User: The target is a DUF4406 domain-containing protein: MSYETNDEITMDAYIEEKLNTKLPKLFFISQPMAGKTDVEIAAERTMIKERIKREINPAATFIDSVLDKNKVEKEIKDKNVKSESLYYLAESLKLLSTADMAVFAHDWLVARGCRIEETAARQYGIDVHYI

The starting minibinder is: MTLREKRERVESARRFLERLGEDPEEAARGARPSPGSRYGDVDPDGSSPEAVLRRAKKIFRQALREYEEALAQ

Predicted starting complex, target first:
């Protein structure tokens, strides 16, 4: 290191710099669900995850909103929620707030929830990527 | 948003319009909204094909404007 020339970066230094780059790690996936079967939704989600790992970060991890469904359903009943869709959206926005990057499916424009999530990511400084 | 993200947003909306059989060049020129465009402002569900299309064109034009403004700076 002490003998570095001003015109060169060693291959080891180059590799270290690439490894020290802070790649986004935790991803929020926004995808339309209306009119699709659970199988179709899961398959699309898997393809998006594989694409993120290939194109952005092989060590990517993903927010798993499925595990919270039963908790949210109980809260909706317990709190006498007046708009279930708004309550689900609010829970989704909490998850979005924790993401390094939000990724939007190719047809995100069709779904009101995706459009709201996309607006929120853009307006509140969550990095975005579009499939 | 970075310049890359702005470009990606434009291209995402462009590809979506193309999948619907629309001409993005015509949509970019700000073609007059179809009759009932005022209802699109208050359409909370937005599920009809006409409402989806109208909204996609609006978002595409806004994305394109924002991207072009960023390039001009």
């Amino acid at each position: 290191m002490s003998y570095e020339t001003n015109d060169e970066i060693t291959m080891d230094a180059y590799i270290e710099e690439k490894l020290n780059t802070k790649l986004p790690k935790l991803f929020f996936i926004s995808q339309p669900m209306a009119g699709k079967t659970d199988v179709e939704i899961a398959a699309e989600r898997t393809m998006i995850k594989e694409r993120i790992k290939r194109e952005i970060n092989p060590a990517a991890t993903f927010i798993d909103s499925v595990l919270d469904k039963n908790k949210v359903e109980k809260e909706i009943k317990d709190k006498n929620v007046k708009s279930e869709s708004l309550y689900y959206l609010a829970e989704s926005l909490k998850l979005l707030s924790t993401a390094d990057m939000a990724v939007f499916a190719h047809d995100w424009l069709v779904a009101r929830g995706c459009r709201i999530e996309e607006t929120a990511a853009r307006q509140y400084g969550i990095d975005v990527h579009y499939i | 948003m970075t310049l890359r993200e702005k470009r990606e947003r434009v291209e995402s909306a462009r590809r979506f319009l193309e999948r619907l059989g629309e001409d993005p060049e015509e949509a970019a020129r700000g073609a007059r909204p179809s009759p009932g465009s005022r209802y699109g402002d208050v359409d909370p569900d937005g599920s009809s094909p006409e409402a989806v299309l109208r909204r996609a064109k609006k978002i595409f034009r806004q994305a394109l404007r924002e991207y072009e403004e960023a390039l001009a700076q």

Advisor: All structures and binding effects discussed here are computed predictions, not experimental measurements.

User: Give a verdict on I59L: is predicted binding tighter, looser or the same?

Advisor: Much looser, by prediction. Ile59, in the binder's third helix, rests against the target's Leu109, and with leucine the binder finds no reliable placement. Both side chains are hydrophobic and equal in size, so the difference may lie in their branching.

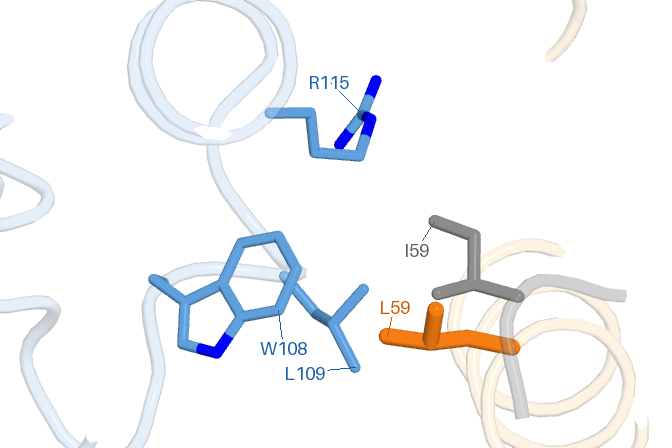
I59L near the target's Trp108, Leu109 and Arg115, with the old side chain gray, the new one orange and target residues blue. Dashes in these pictures mark polar contacts in a single prediction; some don't hold up in repeat predictions, and the text doesn't count them.

User: Does E5D lose or gain predicted affinity relative to the running best?

Advisor: It loses a great deal in the model. Glu5, in the binder's first helix, touches the target's Val128 and hydrogen-bonds to its backbone, despite the like charge of nearby Asp127. Aspartate leaves the binding position uncertain, perhaps because it is too short to reach that backbone.

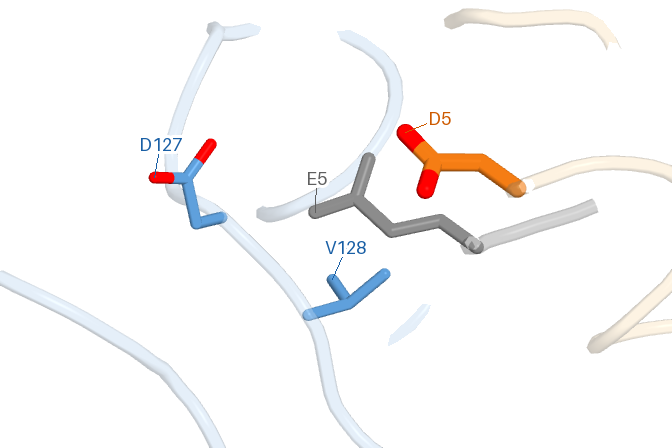
E5D beside the target's Asp127 and Val128.

User: Does E5R reduce the binder's modelled hold on the target?

Advisor: Yes, the predicted hold is greatly reduced, again without a dependable pose. A positive charge might seem to suit the target's Asp127, but both failures suggest that this position needs glutamate's particular reach and hydrogen bonding.

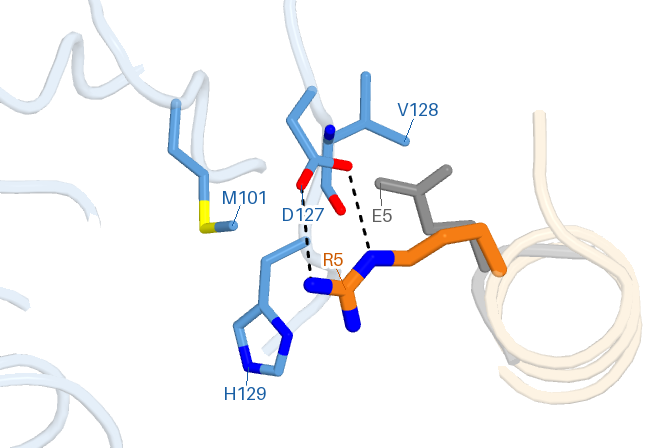
E5R near the target's Asp127, Val128 and His129.

User: Is the S37R variant expected to be a weaker or stronger partner?

Advisor: Much stronger, the model suggests, and it becomes the running best. Neither serine nor arginine at this binder loop position touches the target consistently. Elsewhere, the binder's Leu3 and Arg4 now meet the target's Ile9, and Arg4 also meets Thr10. The contacts don't explain how the substitution brings this about.

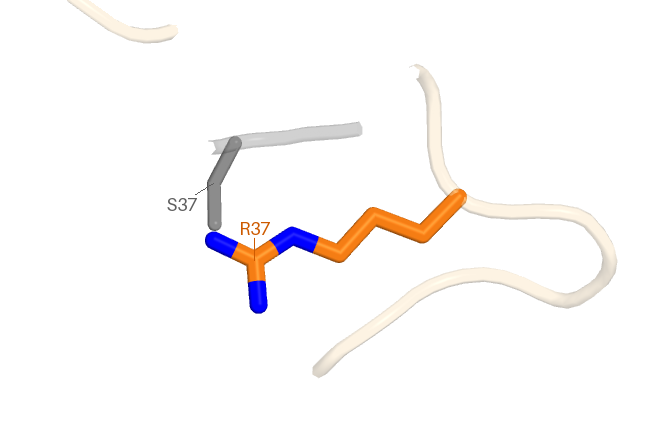
S37R, with the old binder overlaid on the new pose and no target residue close enough to draw.

User: Is E8R predicted to make a poorer binder than the running best?

Advisor: Yes, a far poorer one in the model. Glu8, in the binder's first helix, lies against the target's His129 and Tyr130, hydrogen-bonding to the histidine and to the tyrosine's backbone. Arginine keeps those bonds but stops packing against Tyr130 and brings positive charge near the target's Arg51, which may repel it. The contacts with target Ile9 and Thr10 also disappear.

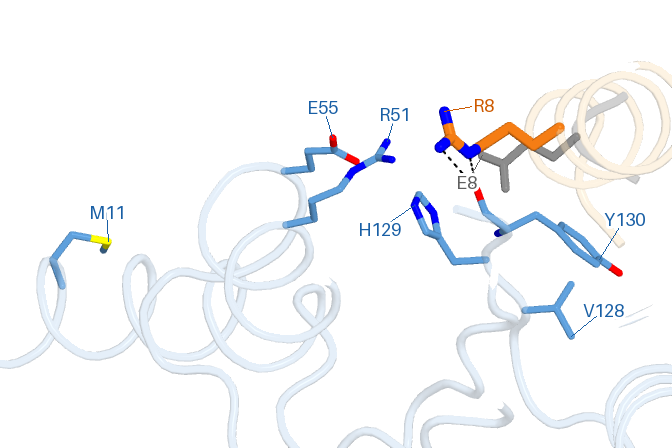
E8R near the target's Arg51, His129 and Tyr130.

User: With S37R in place, does I59L lose predicted affinity?

Advisor: Yes, much of the computed affinity is lost. This time the binder's Leu59 does touch the target's Leu109, as isoleucine does. The contacts don't explain the loss, though the same result in two backgrounds suggests that isoleucine's shape matters.

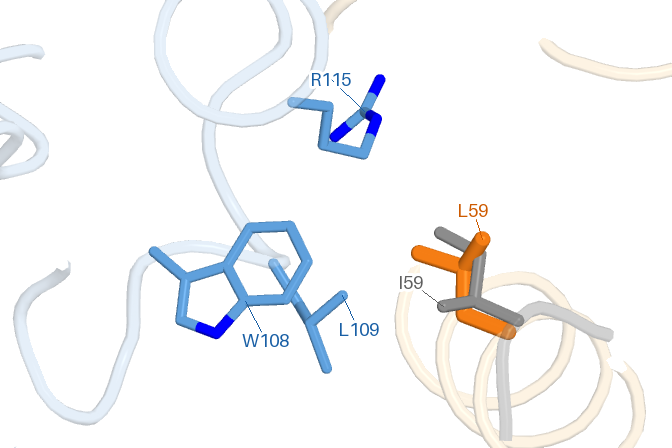
I59L near the target's Trp108, Leu109 and Arg115.

User: What is the modelled verdict on R55L: tighter, looser or the same?

Advisor: About the same, by prediction, so the running best keeps Arg55. In the binder's third helix, leucine preserves contact with the target's Arg115 while removing a like charge. The binder's Arg19 gains a hydrogen bond to the backbone of target His106, but its Leu3 and Arg4 lose target contacts. These changes may offset each other.

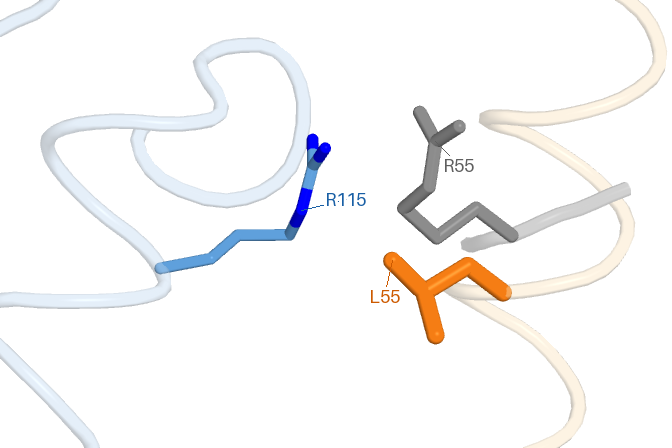
R55L beside the target's Arg115.

User: Does E8Q/Y39D lose or gain computed affinity?

Advisor: It loses heavily in the prediction. The binder's Gln8 keeps glutamate's contacts with the target's His129 and Tyr130, and loop position 39 has no lasting contact before or after. The contacts with target Ile9 and Thr10 vanish, but this design cannot tell us which substitution is responsible.

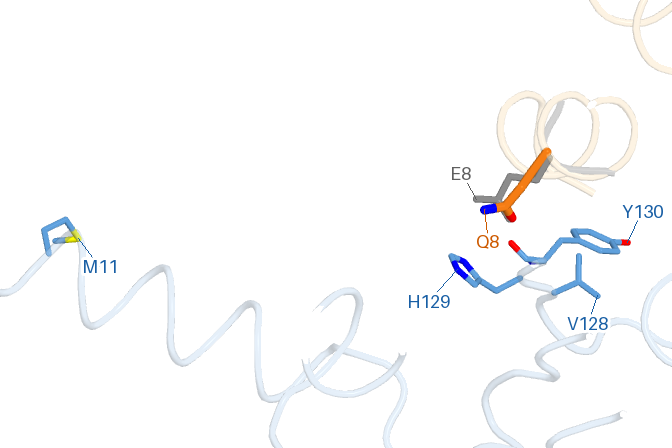
E8Q near the target's Val128, His129 and Tyr130.

User: Does E8Q alone reduce the predicted hold?

Advisor: Yes, the modelled hold is much reduced. The binder's Gln8 keeps both hydrogen bonds but no longer packs against the target's His129, and the contacts with target Ile9 and Thr10 go again. Since neutral glutamine and positive arginine both fare badly, the negative charge probably matters, perhaps because the target's Arg51 is nearby.

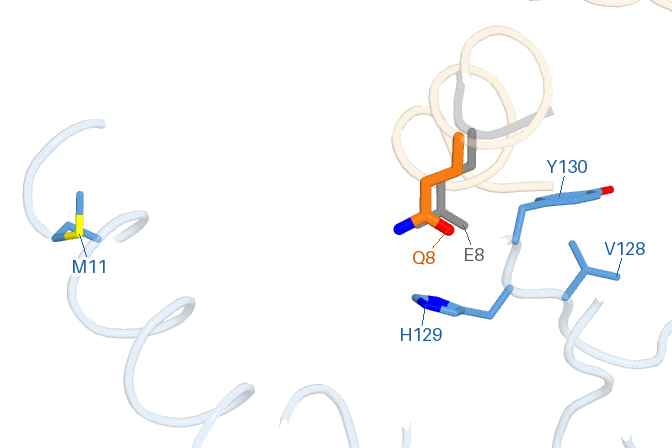
E8Q beside the target's His129 and Tyr130.

User: Is the R7M variant a weaker or stronger partner in the model?

Advisor: It is predicted to be much weaker. Arg7, in the binder's first helix, leans on the target's Ile9. Methionine makes no stable contact, and the binder's Leu3 and Arg4 also leave that patch. Arginine may help hold the start of the helix there in a way that hydrophobicity alone cannot.

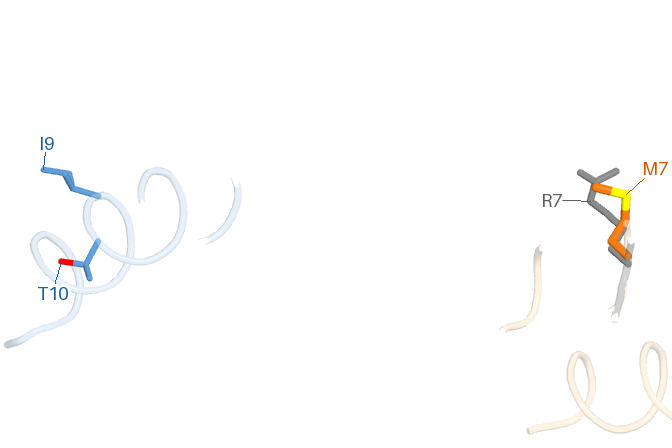
R7M near the target's Ile9 and Thr10.

User: Is E8Q/R32Q expected to bind more poorly than the running best?

Advisor: Yes, far more poorly, by prediction. Binder loop position 32 makes no persistent contact with either side chain. Gln8 again loses its packing against the target's His129, and the contacts with target Ile9 and Thr10 drop away. E8Q alone is enough for a large predicted loss, and R32Q does not rescue it.

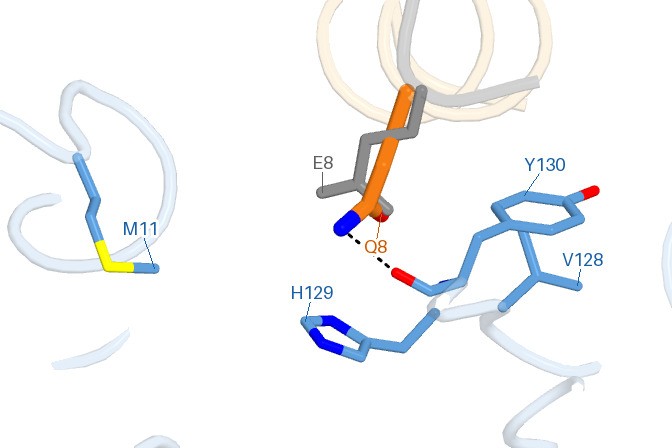
E8Q near the target's Met11, His129 and Tyr130.

User: Does G21A/R38Y lose modelled affinity for the target?

Advisor: No, it gains a great deal of predicted affinity and becomes the running best, retaining S37R. The binder's loop residue Arg38 has no regular partner, whereas Tyr38 nestles against the target's Met33 and Tyr88, a sulfur-bearing and aromatic surface that suits a ring. The pose shifts: the binder's Arg29 hydrogen-bonds to the backbone of target Gly35 and forms a salt bridge with Glu40, while the contacts with target Ile9 and Thr10 are lost.

Position 21 stays clear of the target, though alanine may steady the binder's first helix. Because the substitutions come together, neither can take sole credit.

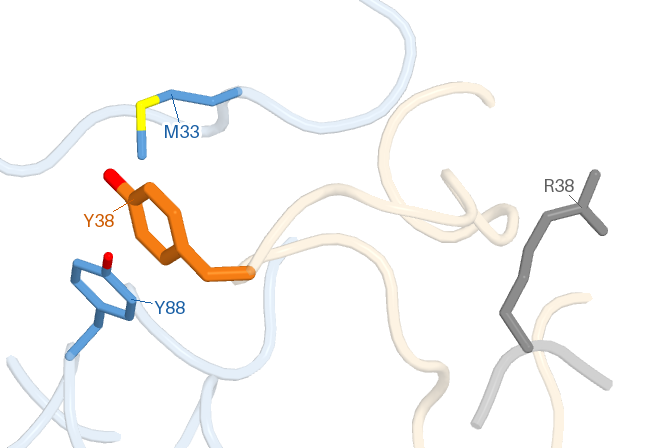
R38Y beside the target's Met33 and Tyr88, with the old binder overlaid on the new pose.

User: Give a verdict on F16K: is computed binding tighter, looser or the same?

Advisor: Much looser in the model. Phe16, in the binder's first helix, covers the target's Asp107, Leu109 and Val110. Lysine instead reaches His106 and Ile131, hydrogen-bonding to their backbones. The pose moves, separating the binder's Met1 from target Arg122 and its Glu5 from target Val128. The new bonds apparently cannot replace a ring on that largely hydrophobic patch.

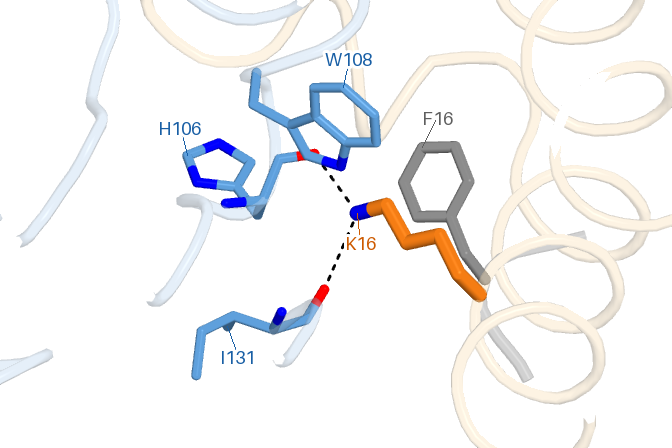
F16K near the target's His106, Trp108 and Ile131, with the old binder overlaid on the new pose.

User: Does D41E/R55Q lose or gain predicted affinity?

Advisor: It suffers a large predicted loss. The binder's loop residue Asp41 hydrogen-bonds to the target's Ser85 and forms a salt bridge with Arg112, whereas the longer glutamate only grazes Arg112 and its surroundings. The binder's Tyr39 also leaves target Ala34, while Gln55 touches target Arg115 without repulsion. Position 55 tolerates leucine in an earlier design, so D41E is the likelier cause, though it is not tested alone.

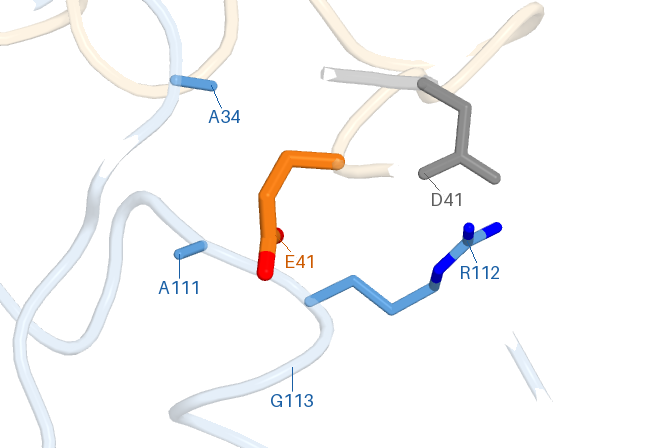
D41E near the target's Ala34, Ala111, Arg112 and Gly113, with the old binder overlaid on the new pose.

User: Does F16I reduce the expected hold on the target?

Advisor: Yes, the predicted hold falls sharply, and the binder cannot be placed with confidence. Isoleucine is hydrophobic but smaller and branched. Taken with lysine, this suggests that the target's Asp107, Leu109 and Val110 favor a broad, flat ring.

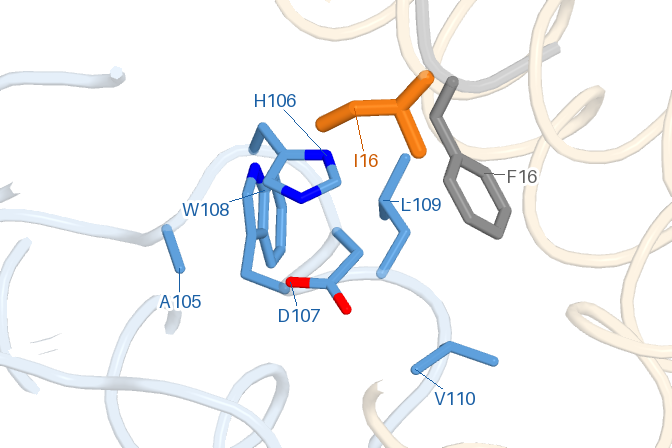
F16I near the target's Asp107, Leu109 and Val110, with the variant overlaid on the earlier design's pose.

User: Is S34A/D43G modelled as a weaker or stronger partner?

Advisor: Much weaker, the prediction suggests. Both substitutions remove polar groups from binder loop positions. Ser34 hydrogen-bonds to the backbone of target Gly35, while alanine merely touches target Ala34. Asp43 lies against the target's Arg112 and forms a salt bridge with Arg115, and glycine does neither. The binder's Tyr38 and Tyr39 also lose contacts, so the loop may loosen, but the two effects cannot be separated.

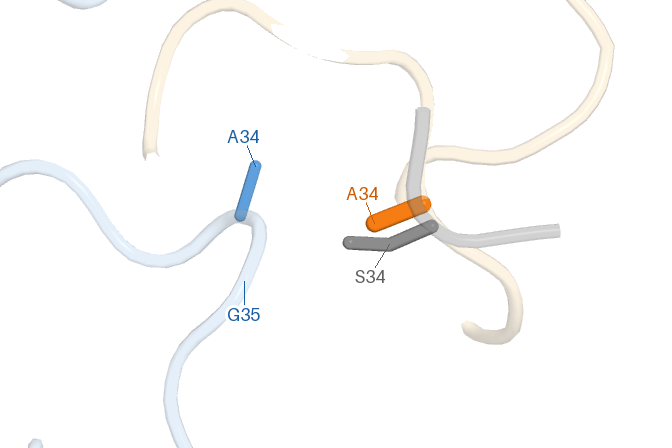
S34A beside the target's Ala34 and Gly35.

User: Which design is best overall?

Advisor: G21A/S37R/R38Y, which has a confidently modelled interface and is predicted to bind far better than the start: MTLREKRERVESARRFLERLAEDPEEAARGARPSPGRYYGDVDPDGSSPEAVLRRAKKIFRQALREYEEALAQ

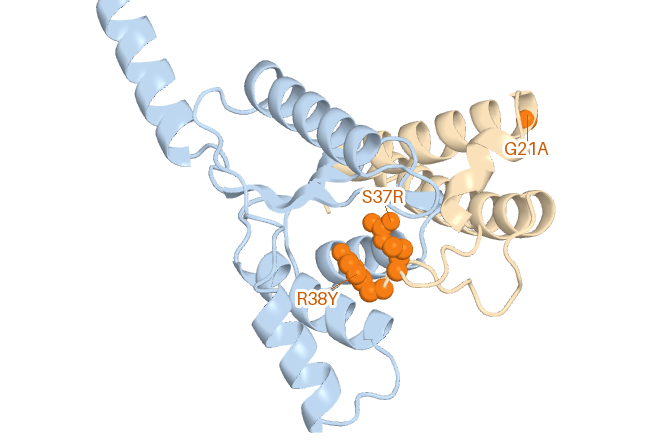
The whole final complex, with the target pale blue, the binder pale orange and side chains that differ from the start as orange spheres.

User: What does this target want from a binder?

Advisor: The predictions favor keeping the binder's helical anchors: Glu5 against target Val128, Glu8 against His129 and Tyr130, aromatic Phe16 over Leu109 and Val110, and Ile59 beside Leu109. Arg7 is also preferred over methionine, while position 55 accepts leucine.

In the binder's loop, they favor Arg37, which ultimately forms a salt bridge with target Asp38. Evidence from paired substitutions supports Tyr38 against target Met33 and Tyr88, alongside Ala21 in the first helix. It also supports Ser34 bonding to target Gly35, and short acidic Asp41 and Asp43 facing target Arg112 and Arg115.

The predictions argue against removing the negative charge at binder position 8, replacing the ring at 16, or assuming that similar side chains are interchangeable: even E5D and I59L carry large computed penalties.